Side-chain replacements in a nanobody against a bacterial putative restriction endonuclease domain-containing protein

The target was a putative restriction endonuclease domain-containing protein from bacteria, possibly a single domain of it: MSTARVEREATIDDLYSVEGNAELVDGRLVLLPMTGDAHGTAVLGIATSLKLYQRTRGGGRAYSDGVGFIASPRRSFSPDVAWYVGPRSGAKLLMGVPVFAVEIRSPEDYGPSAERRLAVKRADYFVAGTVVVWDVDVLREGLVRVYRADDPEHPTIFRRGEMADAEPAVPGWRMPVDELFR

The starting nanobody, numbered sequentially along the chain, was: QVQLQESGGGLVQAGGSLRLSCAASGRTLFVNAMGWFRQAPGKEREFVAAILVQAGLAKYVDSVKGRFTISRDNSKNTVYLEMNSLKPEDTAVYYCGATETGWGGLTNPKAYDYWGQGTQVTVSS

Computed backbone of the complex, before any changes:
Amino acid sequence: MSTARVEREATIDDLYSVEGNAELVDGRLVLLPMTGDAHGTAVLGIATSLKLYQRTRGGGRAYSDGVGFIASPRRSFSPDVAWYVGPRSGAKLLMGVPVFAVEIRSPEDYGPSAERRLAVKRADYFVAGTVVVWDVDVLREGLVRVYRADDPEHPTIFRRGEMADAEPAVPGWRMPVDELFR
Amino acid sequence: QVQLQESGGGLVQAGGSLRLSCAASGRTLFVNAMGWFRQAPGKEREFVAAILVQAGLAKYVDSVKGRFTISRDNSKNTVYLEMNSLKPEDTAVYYCGATETGWGGLTNPKAYDYWGQGTQVTVSS
Repeated sequence: MSTARVEREATIDDLYSVEGNAELVDGRLVLLPMTGDAHGTAVLGIATSLKLYQRTRGGGRAYSDGVGFIASPRRSFSPDVAWYVGPRSGAKLLMGVPVFAVEIRSPEDYGPSAERRLAVKRADYFVAGTVVVWDVDVLREGLVRVYRADDPEHPTIFRRGEMADAEPAVPGWRMPVDELFR
Repeated sequence: QVQLQESGGGLVQAGGSLRLSCAASGRTLFVNAMGWFRQAPGKEREFVAAILVQAGLAKYVDSVKGRFTISRDNSKNTVYLEMNSLKPEDTAVYYCGATETGWGGLTNPKAYDYWGQGTQVTVSS
């Protein structure tokens, strides 16, 4: 048996009342699941590196996971790590997207369907104004794919033992890929 | 709707400097980037420089790097183009553009939703 449902379109305001972390995607709330040990380790490594850069070089602010960025009335992002340049908003979500966003893979982020979903999200970031997106693979290949808005189909790949960057979004910042695992 | 008003054009000798301004008004909250383009007689409109208005990150066409600087003053919703070491080949009508879309494609005039009327820059040899 099937029944027709009428679902009202979600708004940015709904993000403030939802239980758990979510993103607004084309007027729908998409819940973000809890993450595991490897994911959290990588988040902390990247966020700490960006925070140290912030304290010495300025030019923006580092955010770890759980922070929302409003791209439009129908689209928000909650990247795993971000570099954001813009006004403070206190207890409110941030207006505008980060110049640099990090997405760290969880177990469900592998296979052809997942690759398409991840690519759509990167395109959404770039349309909204993000300049660099990291696709961080801590569970399988142990590497960082750096996608840039100027050449979104051809990532630069950084592996264990190498230094990854987010040029031009975070000028002069580099981080050892090995820090993702410590 | 976003309205753009350029100013600061004029006649200058080679080696000289000019500062162009582009004041934005209207619904500017949604403007992600602003840029400068130029069009010389008989030529197509060419990218000069663009800036992300919130982040201040800028890109330039190679021929102006080191000579031109784009900047913004968000309290005035205004973008500036500081043009130094001007050459006769910089002579053109300079147009300010604004877009609600992002970084990738800012060199393409089709990415820009709003345009000013242009300001003439003439560099005499």

All structures were computer models, and their effects on binding were predicted rather than measured.

Replacing Leu57 with Val in the nanobody's CDR2 made predicted affinity fall sharply. Leucine had packed against target loop residues Val131 and Pro168, whereas the mutant could not be placed reliably on the target. Valine is also hydrophobic, but it is shorter and may not have reached this patch.

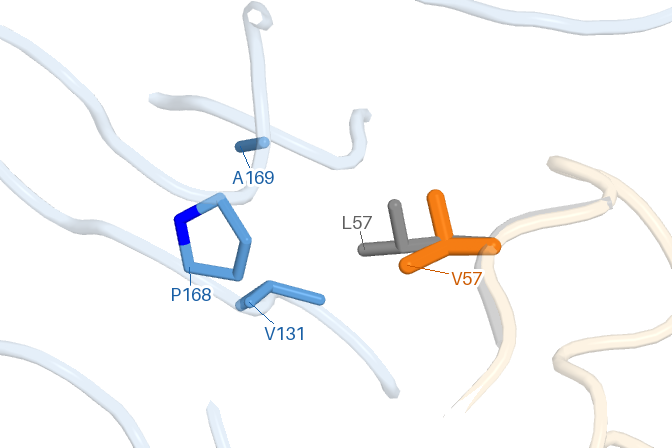
Leu57 (gray) to Val (orange), overlaid on the parent pose, with target Val131, Pro168 and Ala169 (blue). Throughout, dashed lines are the polar contacts of just the one model drawn; some don't hold up in repeat predictions, and the text doesn't count them.

The CDR3 mutant Trp103 to Thr was expected to be a much weaker binder. Tryptophan had rested against target Val131, Ala149 and Pro168 and hydrogen-bonded to Asp150. No dependable complex emerged with threonine, which was probably too small to span these partners.

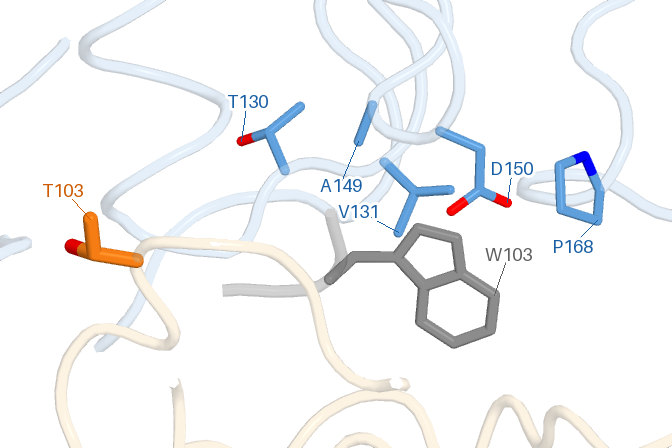
Trp103 to Thr on the parent pose, with target Val131, Ala149, Asp150 and Pro168.

With Leu52 to Pro in CDR2, predicted affinity fell steeply. Leucine had only grazed target Val131, so that contact hardly explained why the mutant's placement became uncertain. Proline restricts the backbone and lacks an amide hydrogen, and it may have distorted CDR2.

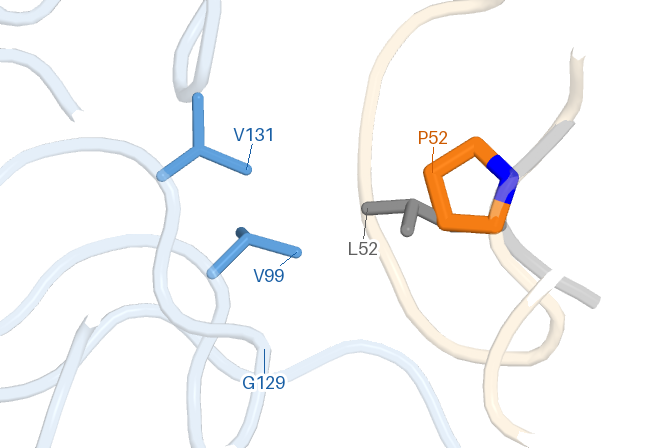
Leu52 to Pro on the parent pose, beside target Val99, Gly129 and Val131.

Gly104 to Glu in CDR3 caused a large fall in predicted affinity. Glycine had lightly touched target Ala149 and Asp150, and the mutant had no well-defined binding mode. Glutamate may have crowded this loop while bringing a negative charge near the target's aspartate.

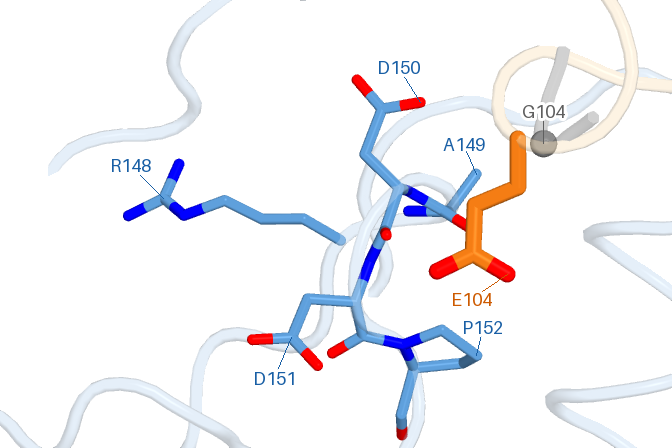
Gly104 to Glu on the parent pose, with target residues Arg148 through Pro152.

The CDR2 mutant Leu52 to Met was expected to be a stronger binder. Leucine's marginal contact with target Val131 gave way to packing against Gly129, and nanobody Asn32 gained a hydrogen bond to the backbone of target Val127. The flexible, unbranched methionine may have fitted more closely over the glycine. This mutant became the parent sequence.

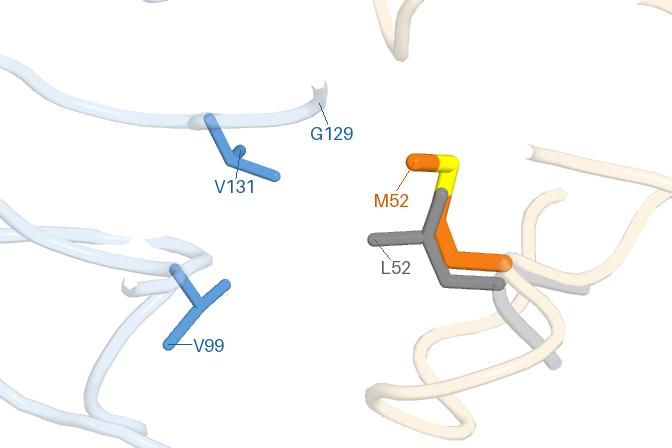
Leu52 to Met, with target Val99, Gly129 and Val131.

On changing Asn32 to Leu in CDR1, predicted affinity rose. The hydrogen bond to the target's Val127 backbone was lost, and leucine only brushed Val127, Ala128 and Gly129, where a helix gives way to a loop. Such light contacts did not clearly explain the gain, although a nonpolar side chain may have cost less to shield from water. Leu32 joined Met52 in the parent sequence.

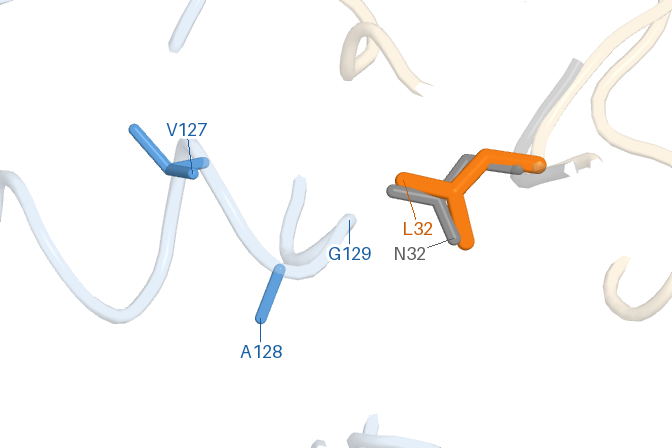
Asn32 to Leu, with target Val127, Ala128 and Gly129.

Lys59 to Asp in CDR2 was expected to give a far weaker binder. Lysine had formed a salt bridge with target Asp150, and the mutant could not be positioned with confidence. Reversing the charge presumably turned attraction into repulsion.

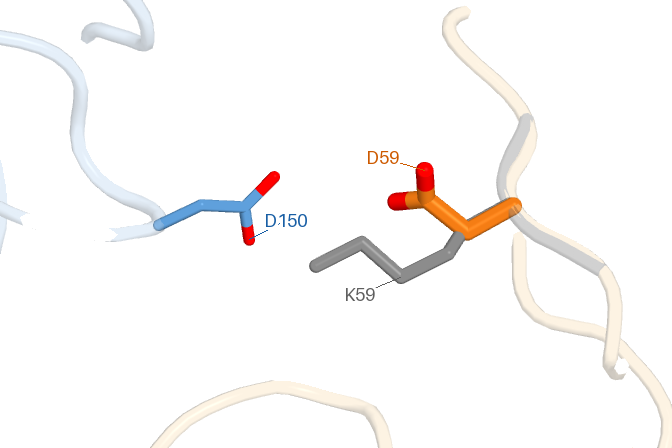
Lys59 to Asp on the parent pose, with target Asp150.

When Trp103 was changed to Tyr, predicted affinity fell markedly. The packing against target Val131, Ala149 and Pro168 and the hydrogen bond to Asp150 gave way to an uncertain interface. Tyrosine is also aromatic and can donate a hydrogen bond, which suggested that the size and geometry of tryptophan's indole ring mattered.

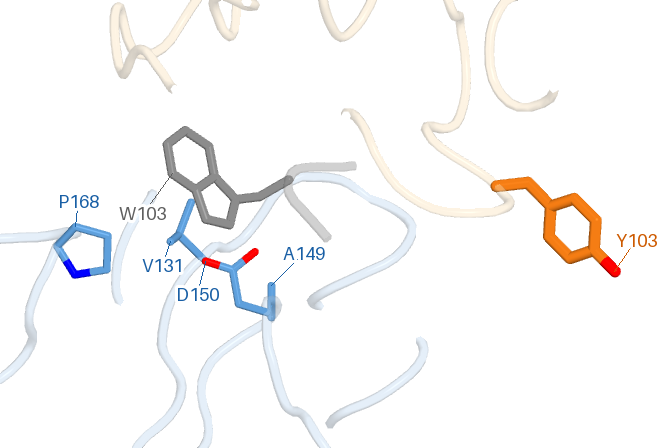
Trp103 to Tyr on the parent pose, with target Val131, Ala149, Asp150 and Pro168.

The Met52 to Tyr mutant was expected to be a much weaker binder. Methionine had lain against target Gly129, but tyrosine yielded no reliable arrangement. A site that accepted leucine and preferred methionine may have lacked room for a rigid aromatic ring.

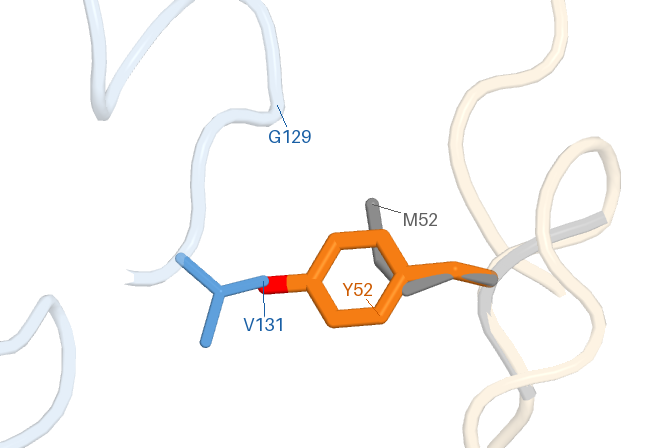
Met52 to Tyr on the parent pose, beside target Gly129 and Val131.

With Leu32 to Gly, predicted affinity fell substantially. Leucine had made only glancing contact with target Val127, Ala128 and Gly129, yet without it the modelled complex was doubtful. Glycine may have loosened CDR1 or removed support for neighboring nanobody residues.

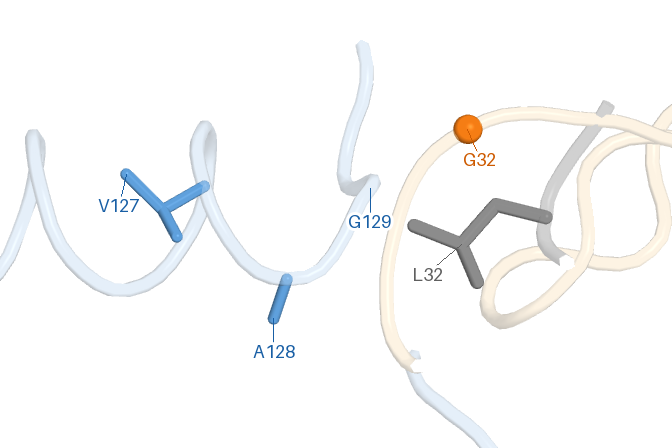
Leu32 to Gly, with target Val127, Ala128 and Gly129.

Changing Leu57 to Asn brought a steep fall in predicted affinity. Leucine's packing against target Val131 and Pro168 was replaced by an ill-defined interface. Asparagine has a similar shape but is polar, so this result and that for valine suggested a need for both reach and hydrophobicity.

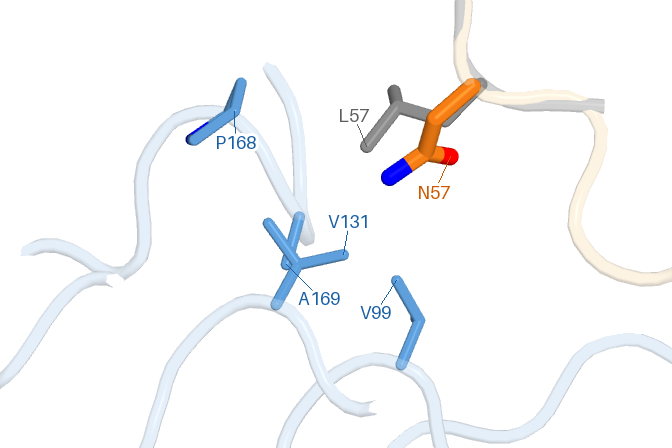
Leu57 to Asn on the parent pose, with target Val99, Val131, Pro168 and Ala169.

The CDR2 mutant Ala55 to Ile was expected to be a far weaker binder. Alanine, which originally touched target Val85, sat against the target's strand residue Val99 in the parent sequence. The mutant lacked a trustworthy placement, perhaps because isoleucine was too bulky for the gap.

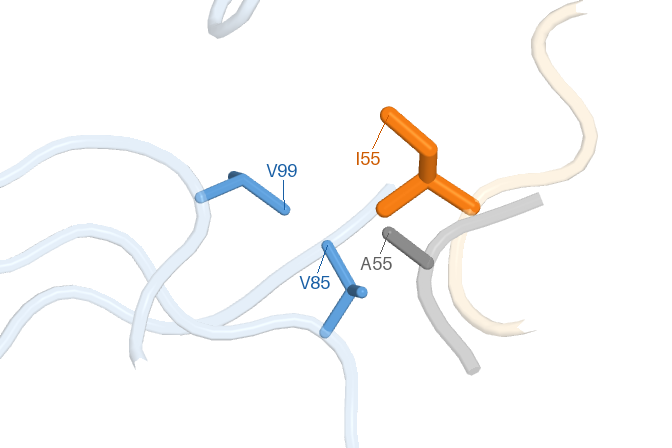
Ala55 to Ile, with target Val85 and Val99.

For Gln54 to Phe in CDR2, predicted affinity fell sharply. Glutamine had hydrogen-bonded to the target backbone at loop residues Val85 and Met95. A phenyl ring cannot make these bonds, which may explain why no convincing complex was obtained.

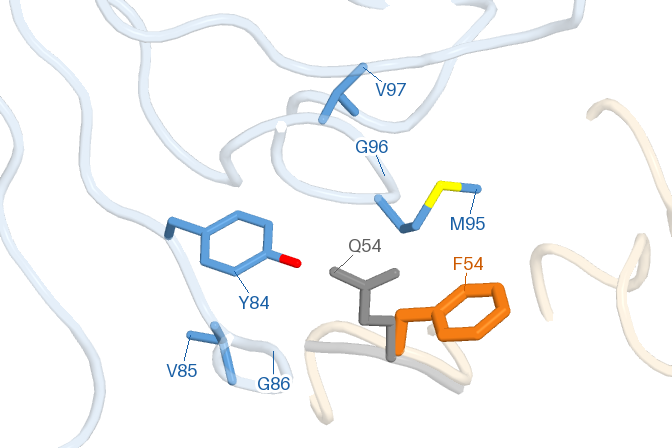
Gln54 to Phe on the parent pose, with target Tyr84 through Gly86 and Met95 through Val97.

Ala55 to Pro was expected to produce a much weaker binder. Alanine had fitted against target Val99, whereas the mutant's orientation was unresolved. Proline may have bent CDR2 or, like isoleucine, taken up too much space.

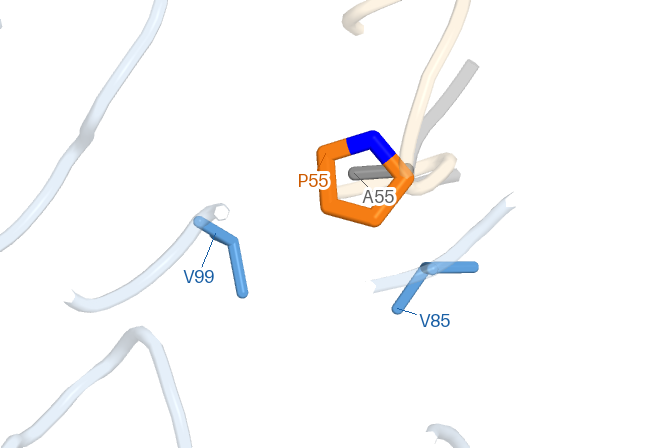
Ala55 to Pro on the parent pose, beside target Val85 and Val99.

After the replacement of Trp103 with Lys, predicted affinity fell greatly. Tryptophan's contacts with target Val131, Ala149, Pro168 and Asp150 had no reliably modelled counterpart in the mutant. Lysine could in principle pair with the aspartate, but like threonine and tyrosine it probably could not substitute for the broad indole surface.

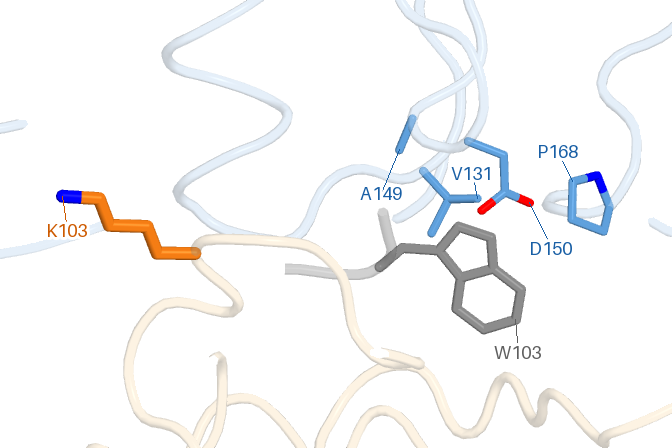
Trp103 to Lys on the parent pose, with target Val131, Ala149, Asp150 and Pro168.

With Asp113 to Ala in CDR3, predicted affinity rose. Neither side chain made consistent contact with the target, but nanobody Gln54 gained a hydrogen bond to the target's strand residue Tyr84. The effect was presumably indirect, and the contacts did not reveal how it arose. The replacement was retained.

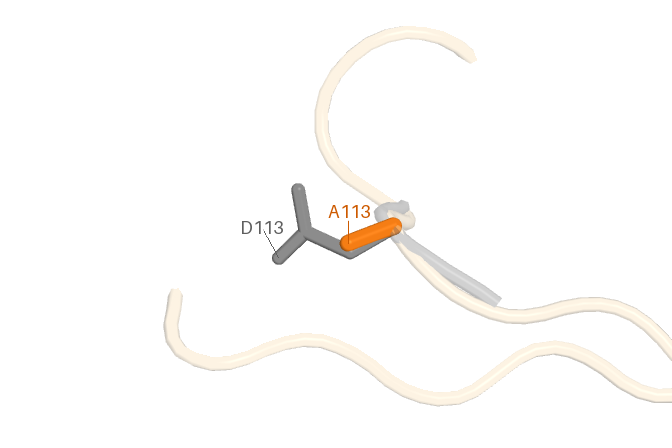
Asp113 to Ala, with no target residue near enough to be drawn.

The best design combined Asn32 to Leu, Leu52 to Met and Asp113 to Ala. Its interface was modelled with confidence, and it was expected to be a much stronger binder than the starting nanobody. Its sequence was: QVQLQESGGGLVQAGGSLRLSCAASGRTLFVLAMGWFRQAPGKEREFVAAIMVQAGLAKYVDSVKGRFTISRDNSKNTVYLEMNSLKPEDTAVYYCGATETGWGGLTNPKAYAYWGQGTQVTVSS

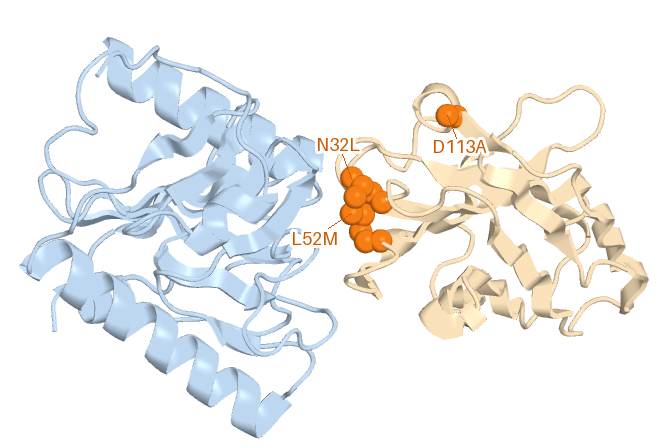
The final complex, with the target in pale blue, the nanobody in pale orange and side chains that differ from the start as orange spheres.

Overall, the predictions favored an interface carried by nanobody positions 52, 54, 57, 59 and 103, directed mainly at target loops. The target's Val131 and Pro168 patch was best covered by leucine at 57 and tryptophan at 103. Target Asp150 was served by a hydrogen bond from that tryptophan and by a positively charged lysine at 59. Position 54 favored a polar glutamine able to hydrogen-bond to target Tyr84 and the backbone of Val85 and Met95, and position 52 favored a flexible methionine against target Gly129.

Around this core, the models preferred leucine at nanobody position 32, alanine at 55 and 113, and glycine at 104. They disfavored proline or bulkier side chains at 52 and 55, a shorter or polar residue at 57, phenylalanine at 54, glycine at 32, acidic residues at 59 and 104 near target Asp150, and every tested substitute for the nanobody's Trp103.